# Reading an interface: binder mutants against a bacterial hydratase

The target is 3-alpha,7-alpha,12-alpha-trihydroxy-5-beta-cholest-24-enoyl-CoA hydratase from Pseudomonadota.

Target sequence: MIHYDTLKNWPFKSLEHTYTARDAMLYALGLGYGIDPLDRDDLHYVHERELRVSPTFANVLGYPGFWAKDPRTGIDWVKLLHGEQTLHIHQPLPPAATVIGQSRVARIVDKGAGKGALLLIERTIREKESGTLLATVEQLNFLRGDGGYSANGQPSDGPLPSPPPLPERGPDAVCDLPTRPESALIYRLSGDYNPIHADPNAARAAGFERPILHGLATYGVAAHAVLKTSCESRPERLAMFFTRFTAPVYPGETIRTELWIDGKTVGFRSRALERDVVVLNNGRAELR

Starting design: MLTEEQAEALEELAKELLREYEETGDEDVKEALFYVLAILYRYYRENYPDEFGGQFLYFQFKQ

Backbone model:
Amino acid sequence: MIHYDTLKNWPFKSLEHTYTARDAMLYALGLGYGIDPLDRDDLHYVHERELRVSPTFANVLGYPGFWAKDPRTGIDWVKLLHGEQTLHIHQPLPPAATVIGQSRVARIVDKGAGKGALLLIERTIREKESGTLLATVEQLNFLRGDGGYSANGQPSDGPLPSPPPLPERGPDAVCDLPTRPESALIYRLSGDYNPIHADPNAARAAGFERPILHGLATYGVAAHAVLKTSCESRPERLAMFFTRFTAPVYPGETIRTELWIDGKTVGFRSRALERDVVVLNNGRAELR
Amino acid sequence: MLTEEQAEALEELAKELLREYEETGDEDVKEALFYVLAILYRYYRENYPDEFGGQFLYFQFKQ
Repeated sequence: MIHYDTLKNWPFKSLEHTYTARDAMLYALGLGYGIDPLDRDDLHYVHERELRVSPTFANVLGYPGFWAKDPRTGIDWVKLLHGEQTLHIHQPLPPAATVIGQSRVARIVDKGAGKGALLLIERTIREKESGTLLATVEQLNFLRGDGGYSANGQPSDGPLPSPPPLPERGPDAVCDLPTRPESALIYRLSGDYNPIHADPNAARAAGFERPILHGLATYGVAAHAVLKTSCESRPERLAMFFTRFTAPVYPGETIRTELWIDGKTVGFRSRALERDVVVLNNGRAELR
Repeated sequence: MLTEEQAEALEELAKELLREYEETGDEDVKEALFYVLAILYRYYRENYPDEFGGQFLYFQFKQ
């Protein structure tokens, strides 16, 4: 069971993370950038000349590891789920940099006994040399085993806003982006080595027929769709990206992203096309 | 099909395997840990579908 002050004051280390143009291009290849070799906009993300870096690359920078496993947190970490991800892009990521990742517990919300708790982790990504804030990552975890922690008088932060529902009208645009059968084997080289994404035996034990794609890879494919349809493929045009994870993707499936475009606000929903299964929901992008 | 008691026993085993891995660095213990977590993930997905909003496993274990 968690203690509010312990988590709010958790001593996250400042983390130095150096990446190269090669790392940025490898990340983009894992998301399927450049599958169409004649797509000149995608080529900017996988070719070193005038390289553009996908904004979602910030999700893999300066990550503090699985700190929730520390028994001093009191978190029932076996029951922890990653529910939502928000990325604020303040400046385009440079083609290569040393960045400083700094994490903190931003919000803790008790939903009640048997209803879990919400844990919002904020991570800032700053360029080391300039001090420039490049991105802010917000990870919302659902602590299924820690509901009711505030019954003894501990604080609970105010409620988190619910994302608005997507419009009932049909989407304004649809963007289909393939994933390669080997895409999880490429994407994992950017830092997420969980065996559910590579080992057929681990996947089968979890009830899947084969290894599943990383949730943050699916997240990155949806951001790619927004960049193509609404940003002229320019990373500086994307200011914010949010979604809720709802189902896994099998590598090799096509991700269909449906977009509702209202000025500089884009709502979206993504499906695994072959199974017609919603994999990302309540999507929102804010454009510049 | 796991019972709730069996799932609770696996939850405690996962915590023990993590402690053992951190003390020993034994990669076979880490592999056992990931398989126990995979079985529990299936159990939660099948038995608590309304609570299972996030379907992605964590990043690799780092400090």

No laboratory measurements stand behind what follows: the structures and the effects on binding are all computational predictions.

## Mutant 1

Q: The starting design is the best design so far. What does p.Leu18Ala/p.Tyr44Trp/p.Gln55Glu/p.Gln63Asp do to it?

A: It comes out behind in the prediction, so the starting design stays. On helix 1, Leu18 packs on the target's Lys69 and Trp77, while Ala18 keeps only Trp77. On helix 2, Trp44 retains Tyr44's contact with target Arg144 and adds Val78 and Lys79. In the loop, Gln55 only grazes the target, whereas Glu55 hydrogen-bonds with target His82 and Gly215. Position 63 has no steady contact either way. Lost bulk at 18 may outweigh the gains, but the mutations cannot be separated.

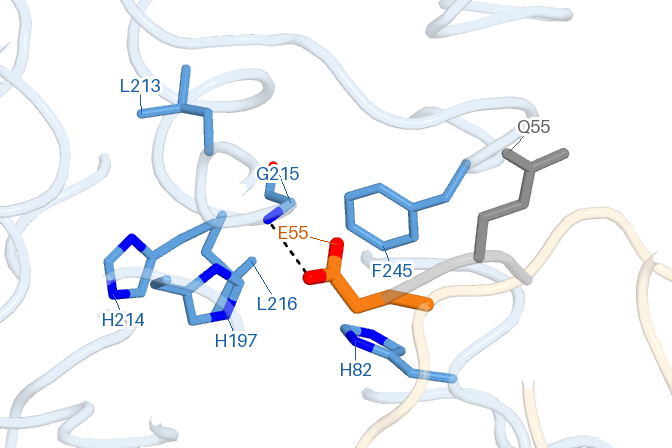
Close-up of p.Gln55Glu (old side chain gray, new one orange) with target residues in blue, including His82, Gly215 and Phe245. These views use one predicted model apiece and draw its polar contacts as dashes; the text counts only contacts that most of the models share.

## Mutant 2

Q: What should we expect of p.Tyr58Asn/p.Gln63Asn, two loop mutations on the starting design?

A: Predicted affinity is about unchanged, and the starting design stays. Tyr58 lightly touches target Phe66, Leu80, His82, Asp192 and Asn194; Asn58 packs on Phe66 alone. Asn63 gains a light touch on target Gly191 and Tyr193. Tyr58's loose contacts are perhaps worth little here.

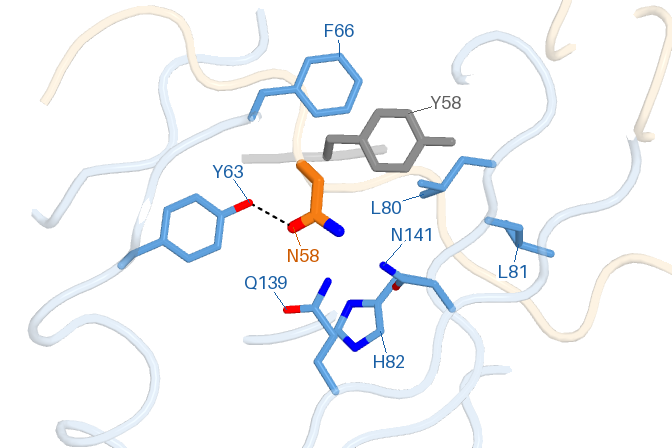
Close-up of p.Tyr58Asn near target Tyr63, Phe66, Leu80 and His82.

## Mutant 3

Q: Still on the starting design, how does p.Ala14Val/p.Leu18Trp/p.Glu51Thr/p.Phe56Val fare?

A: It is expected to reduce affinity greatly, and is not kept. On helix 1, Val14 packs on target Trp77 and Val78, which Ala14 merely grazes, and Trp18 holds the same Lys69 and Trp77 as Leu18. The loop changes more. Glu51 forms a salt bridge with target Arg144; Thr51 packs on Phe142 instead. Phe56 packs on target Gly215 and Phe245, but Val56 only brushes Leu81. The lost charge pair and the lost aromatic bulk are plausible causes, not isolated ones.

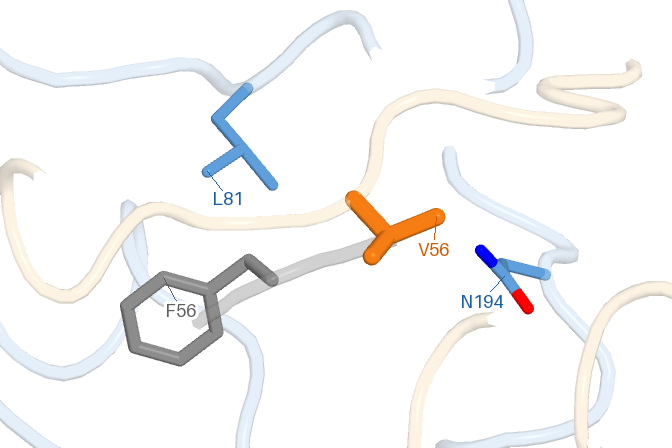
Close-up of p.Phe56Val, with the old binder laid onto the new pose, near target Leu81 and Asn194.

## Mutant 4

Q: Does p.Leu18Asn/p.Tyr44Phe/p.Gln55Asp/p.Leu57Ile help the starting design?

A: No: it comes out behind, and the starting design remains. Asn18 hydrogen-bonds to target Lys69 and still packs on Trp77. Phe44 keeps Arg144 and adds target Val78 and Lys79. Asp55 gains hydrogen bonds with His82 and Gly215, and Ile57 packs on Leu80 and His82, where Leu57 has no steady contact. These gains do not explain the result. One possible cost is binder Glu11 coming close to target Asp76, since like charges repel.

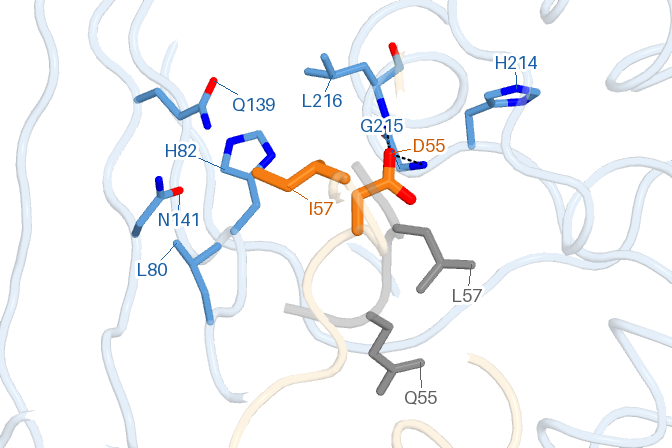
Close-up of p.Gln55Asp and p.Leu57Ile, with the old binder laid onto the new pose, near target Leu80, His82 and Gly215.

## Mutant 5

Q: What follows from p.Lys15Val/p.Arg45Glu, one mutation on each helix of the starting design?

A: A large expected loss of affinity, so neither mutation is carried forward. Lys15 forms a salt bridge with target Asp76 and packs on Trp77 and Val78. Arg45 hydrogen-bonds to the backbone of target Ala206 and packs on Phe208. For the mutant, the model settles on no reliable pose, so its new contacts cannot be read. Removing one positive charge and reversing another probably hurts, though the two effects are not separated.

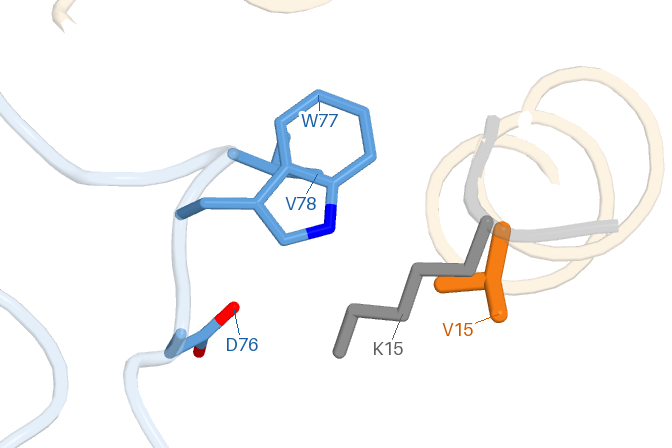
Close-up of p.Lys15Val, laid onto the earlier design's pose, near target Asp76, Trp77 and Val78.

## Mutant 6

Q: Four loop mutations enter the starting design together: p.Phe52Tyr/p.Tyr58Asn/p.Phe59Tyr/p.Gln60Asp. What happens?

A: The mutant is expected to enhance affinity, and all four mutations are carried forward. Phe52 packs on target Leu81; Tyr52 keeps that contact and hydrogen-bonds to Arg144 and to the backbone of Lys79. Asn58 now packs on target Tyr63 and Asp192, its backbone bonding to Tyr63 and its side chain to the backbone of Gly191. Tyr59 gains packing on Phe66. Asp60 gives up Gln60's bond to the Gly191 backbone, and Glu51 loses its salt bridge with Arg144. The new polar contacts at 52 and 58 may outweigh these losses.

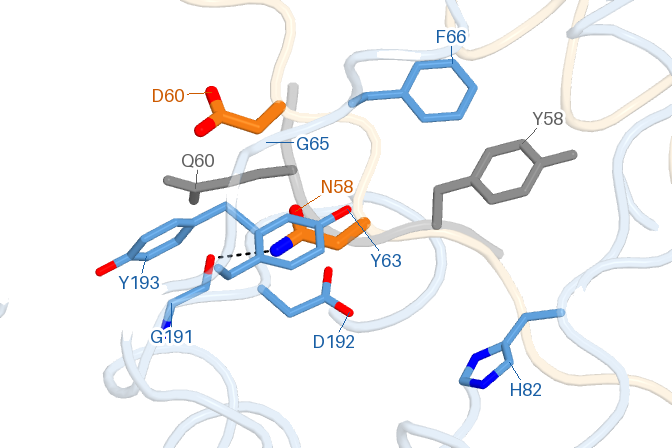
Close-up of p.Tyr58Asn and p.Gln60Asp near target Tyr63, Phe66, Gly191 and Asp192.

## Mutant 7

Q: On this new best design so far, what does p.Tyr35Phe/p.Ile39Leu do on helix 2?

A: Almost nothing to predicted affinity; the best design so far is unchanged. Tyr35 hydrogen-bonds to target Asp199 and packs on Asn201 and Ala202. Phe35 loses all three and packs on Ala205, which Leu39 also contacts more firmly than Ile39 does. Added nonpolar packing may offset the lost hydrogen bond.

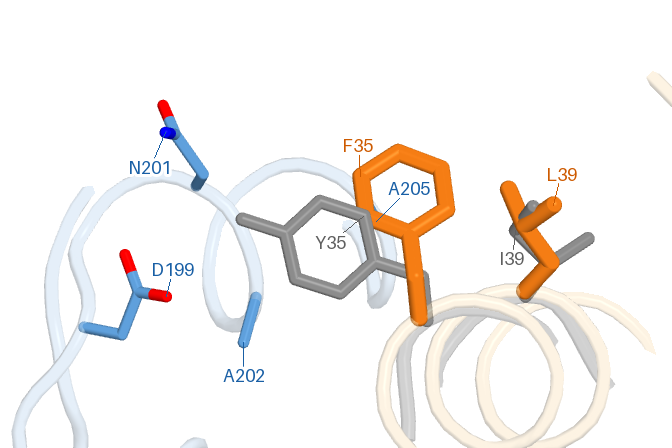
Close-up of p.Tyr35Phe and p.Ile39Leu near target Asp199, Asn201, Ala202 and Ala205.

## Mutant 8

Q: How does p.Leu37Tyr/p.Ala38Phe/p.Gln55Ile/p.Asn58Leu compare with the best design so far?

A: It falls behind in the prediction and is dropped. On helix 2, Tyr37 adds target Val78 to Leu37's contact with Trp77, and Phe38 reaches beyond Ala205 and Ala206 to Asn194, Pro195, Ile196 and Ala202. In the loop, Ile55 keeps a backbone bond with His82 but loses Gln55's side-chain bonds to His82 and to the backbones of Gly215 and Leu216. Leu58 trades Asn58's contacts with Tyr63, Gly191 and Asp192 for Phe66 and a backbone bond to Asn194. Nonpolar side chains probably cannot replace the polar contacts lost at 55 and 58.

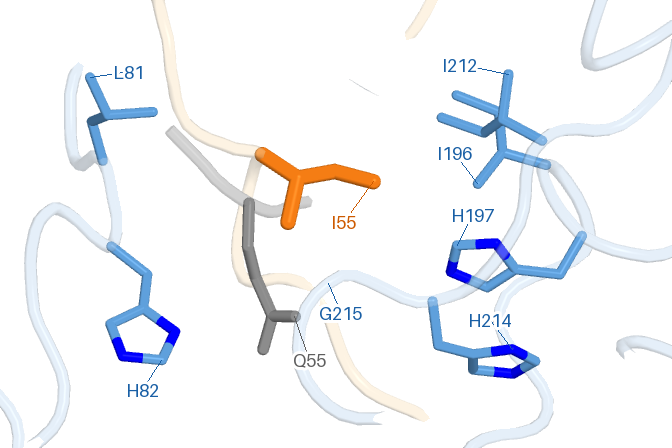
Close-up of p.Gln55Ile near target Leu81, His82, His214 and Gly215.

## Mutant 9

Q: What is the effect of p.Tyr35His/p.Tyr44Phe/p.Glu51Pro/p.Asp60His?

A: Predicted affinity drops sharply, so the best design so far stays. His35 loses the hydrogen bond to target Asp199 and keeps only Asn201. Phe44 packs on Val78 and Lys79, with a backbone bond to Arg144. Pro51 loses Glu51's packing on Phe142, and His60 loses Asp60's light touch on Gly65 and Phe66. Nearby, Tyr52 leaves target Leu81. The scattered losses fit the result, but none can be singled out.

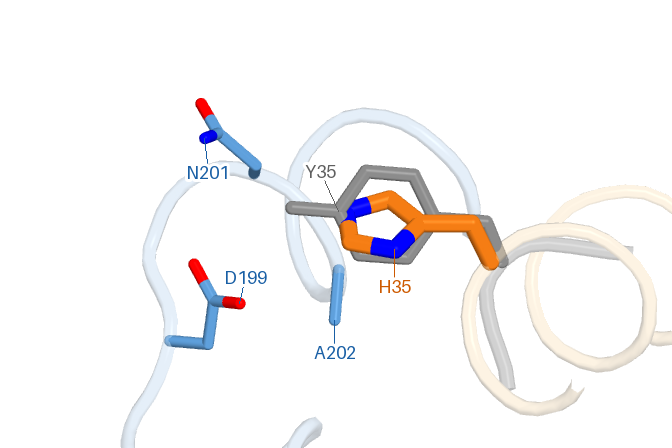
Close-up of p.Tyr35His near target Asp199, Asn201 and Ala202.

## Mutant 10

Q: Would p.Leu18Phe/p.Gln55Glu improve the best design so far?

A: The prediction puts it behind, and neither mutation is kept. Phe18 packs on the same target Lys69 and Trp77 as Leu18. Glu55, however, only skims Leu81, His82 and Phe245, losing Gln55's hydrogen bonds with His82, Gly215 and Leu216. Those lost bonds are the likelier cause, since a charged acid does not replace the neutral amide here.

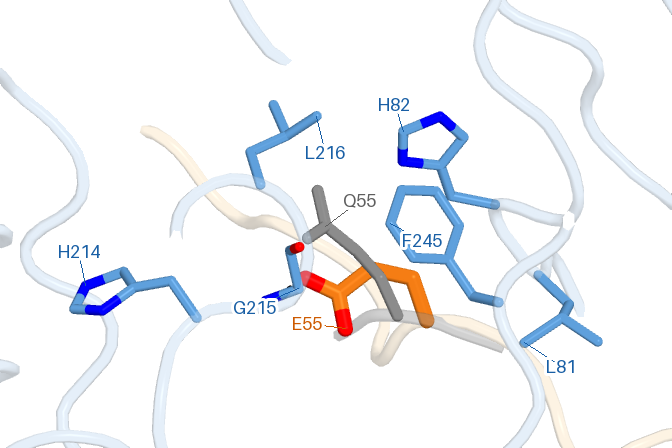
Close-up of p.Gln55Glu near target His82, Gly215, Leu216 and Phe245.

## Mutant 11

Q: Now p.Tyr41Trp/p.Leu57Pro. Where does this pair land?

A: It comes out ahead, and both mutations join the best design so far. On helix 2, Tyr41 packs on target Phe208, whereas Trp41 has no steady contact. In the loop, Pro57 drops Leu57's packing on Phe66, Leu80 and His82 but keeps the backbone bond to Asn194. Elsewhere, binder Gly54 gains a backbone bond with target Gly215, while Gly53 loses two. The contacts alone do not explain the gain.

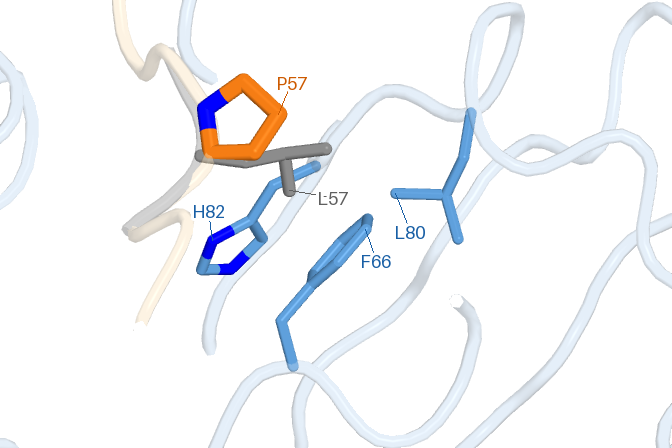
Close-up of p.Leu57Pro near target Phe66, Leu80 and His82.

## Mutant 12

Q: What does p.Tyr44Leu/p.Tyr48Gln do to the updated best design?

A: It is expected to reduce affinity and is set aside. Tyr44 packs on target Val78 and Lys79; Leu44 contacts Lys79 and Arg144. Tyr48 packs on Arg144, while Gln48 offers only a backbone bond to it. Tyr52 also loses its bond to the Lys79 backbone. Losing two aromatic rings beside these basic target residues may be costly.

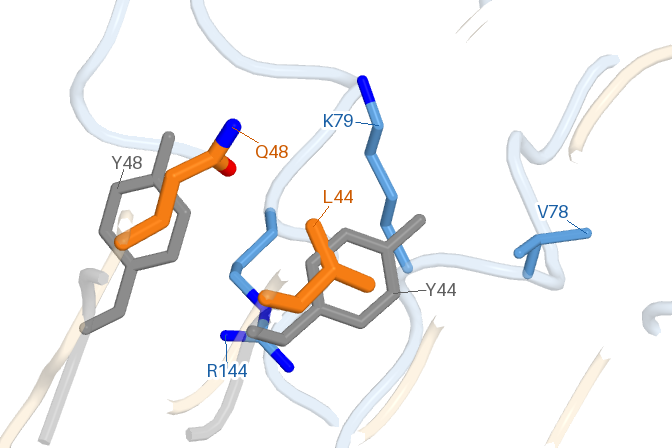
Close-up of p.Tyr44Leu and p.Tyr48Gln near target Val78, Lys79 and Arg144.

## Mutant 13

Q: How does p.Ala38Val/p.Pro57Arg score against the best design so far?

A: Far behind in the prediction, so both mutations are discarded. Val38 keeps target Ala205 but loses Ala206. Arg57 hydrogen-bonds to Tyr63 and packs on it and His82, yet the backbone bond to Asn194 disappears. Tyr35 also loses its bond to Asp199. The new arginine contacts probably do not repay those losses.

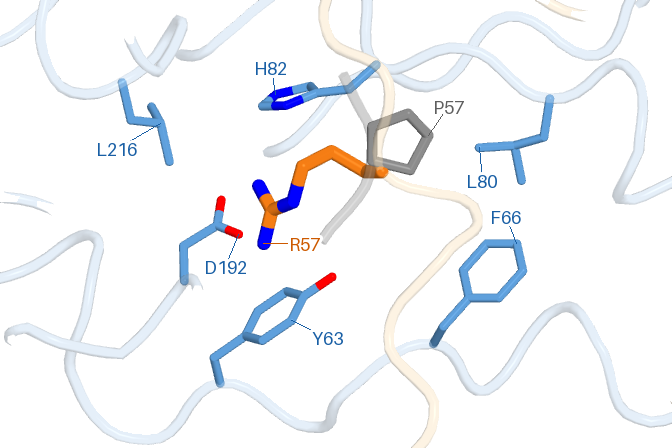
Close-up of p.Pro57Arg near target Tyr63, His82 and Asp192.

## Mutant 14

Q: What becomes of p.Leu33Val/p.Ile39Gln/p.Glu51Arg/p.Asn58Asp?

A: Its predicted affinity is lower, and the best design so far holds. On helix 2, Val33 loses a light touch on target Trp77, and Gln39 grazes Ala205 just as Ile39 does. Arg51 still packs on Phe142. Asp58 keeps its contacts with Tyr63 and Asp192 but loses the side-chain bond to the Gly191 backbone. Its negative charge now faces that of Asp192, a likely penalty.

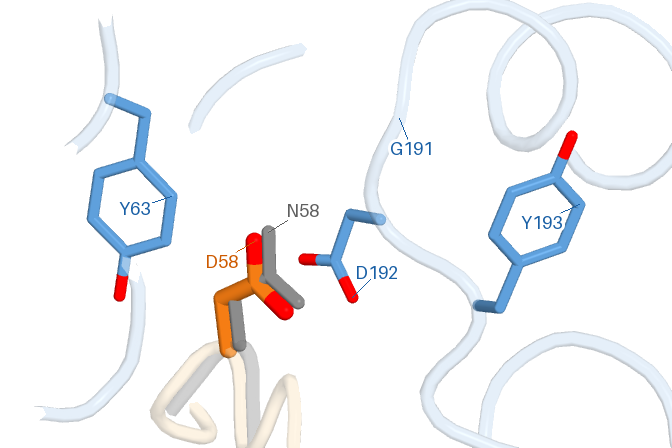
Close-up of p.Asn58Asp near target Tyr63, Gly191 and Asp192.

## Mutant 15

Q: Does p.Leu40Met/p.Asp60Tyr add anything?

A: Not according to the prediction, where it comes out behind and is dropped. Met40, on helix 2, packs on target Val78, which Leu40 barely reaches. Tyr60 exchanges Asp60's contact with Gly65 for Tyr193 and Pro195. Meanwhile Phe61 loses Lys69 and Trp77, and Gly54 loses its backbone bond with Gly215. The bulkier Tyr60 may disturb its loop neighbors.

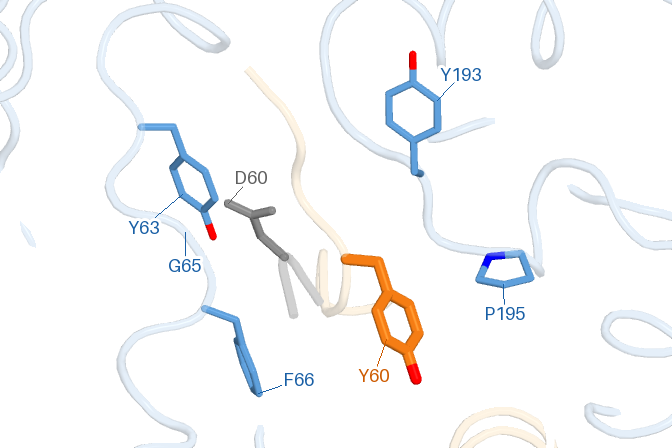
Close-up of p.Asp60Tyr near target Gly65, Phe66, Tyr193 and Pro195.

## Mutant 16

Q: What about p.Leu18Ile/p.Tyr48Leu/p.Phe56Leu/p.Pro57Ile, all aliphatic replacements?

A: A large loss of affinity is expected, and none is carried forward. Ile18 keeps target Lys69 and Trp77 and adds Phe66; Leu48 still packs on Arg144. Phe56 packs on Ile196, Phe208 and Ile212, but Leu56 retains only Ile196. Ile57 gains Phe66 and Leu80 while losing the backbone bond to Asn194. Reduced bulk at 56 may contribute.

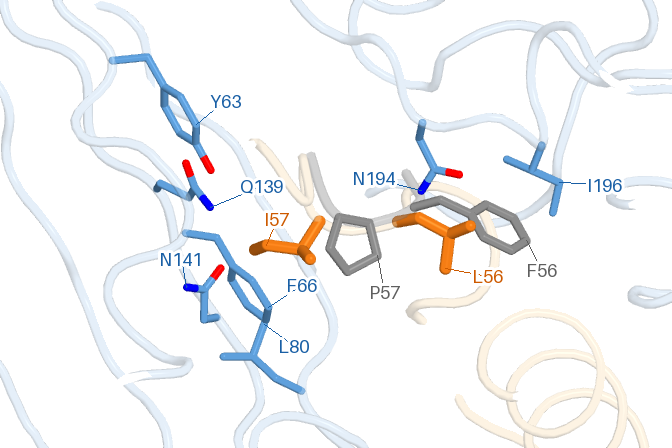
Close-up of p.Pro57Ile and p.Phe56Leu near target Phe66, Leu80, Asn194 and Ile196.

## Mutant 17

Q: Finally, how does p.Phe34Ile/p.Phe56Pro/p.Asn58Tyr/p.Phe61Leu do?

A: It trails in the prediction, leaving the best design so far in place. Ile34 keeps Phe34's contact with target Pro195. Pro56 loses the packing on Ile196, Phe208 and Ile212, and Leu61 loses Lys69 and Trp77. Tyr58 packs on Asp192, Tyr193 and Asn194 but gives up the bonds to Tyr63 and Gly191. Loss of aromatic surface at 56 and 61 is a reasonable suspect.

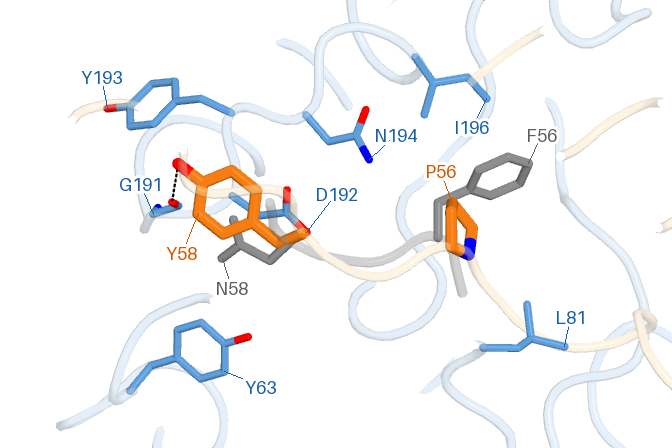
Close-up of p.Asn58Tyr and p.Phe56Pro near target Tyr63, Gly191, Asp192 and Ile196.

## The overall best design

The overall best is mutant 11, which carries p.Tyr41Trp/p.Phe52Tyr/p.Leu57Pro/p.Tyr58Asn/p.Phe59Tyr/p.Gln60Asp. It is predicted to bind far better than the starting design.

Final design: MLTEEQAEALEELAKELLREYEETGDEDVKEALFYVLAILWRYYRENYPDEYGGQFPNYDFKQ

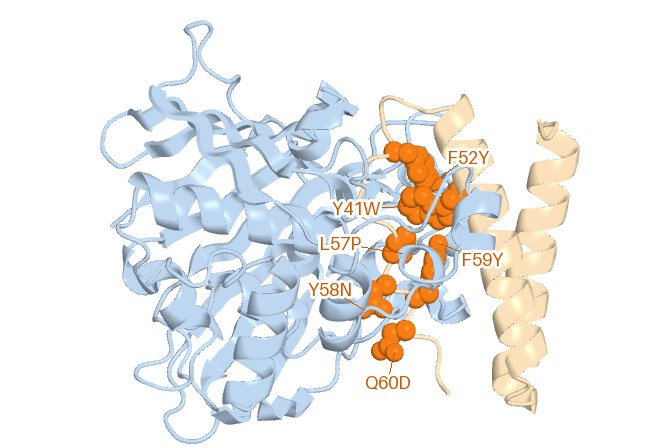
The whole final complex, with the target pale blue, the binder pale orange and the side chains that differ from the start as orange spheres.

## What this target wants from a binder

On helix 1, the predictions favor Leu18 against target Lys69 and Trp77: Ala, Asn, Trp, Phe and Ile all appear in mutants that fall behind, though always alongside other mutations. They also favor positive charge at Lys15, facing Asp76, and at Arg45 on helix 2, near Ala206 and Phe208; these two were only tested together.

On helix 2, small Ala38 suits the surface at Ala205 and Ala206 better than Val or Phe in the mutants tried. Tyr35 is less strict: Phe is tolerated, while His appears in a poor combination.

The loop favors polar side chains that are neutral at two places. Gln55 reaches His82, Gly215 and Leu216, and Glu, Asp and Ile there all sit in weaker mutants. Asn58 meets Tyr63, Gly191 and Asp192; avoid an acid there, beside Asp192. Tyr52 adds hydrogen bonding near Lys79. Phe56 wants aromatic bulk against Ile196, Phe208 and Ile212, since Val, Leu and Pro all lose packing. Pro57 is favored over Leu, Arg and Ile, for reasons the contacts leave open.

A final caution: several mutants gain contacts and still fall behind, so more contact alone is not a reliable guide.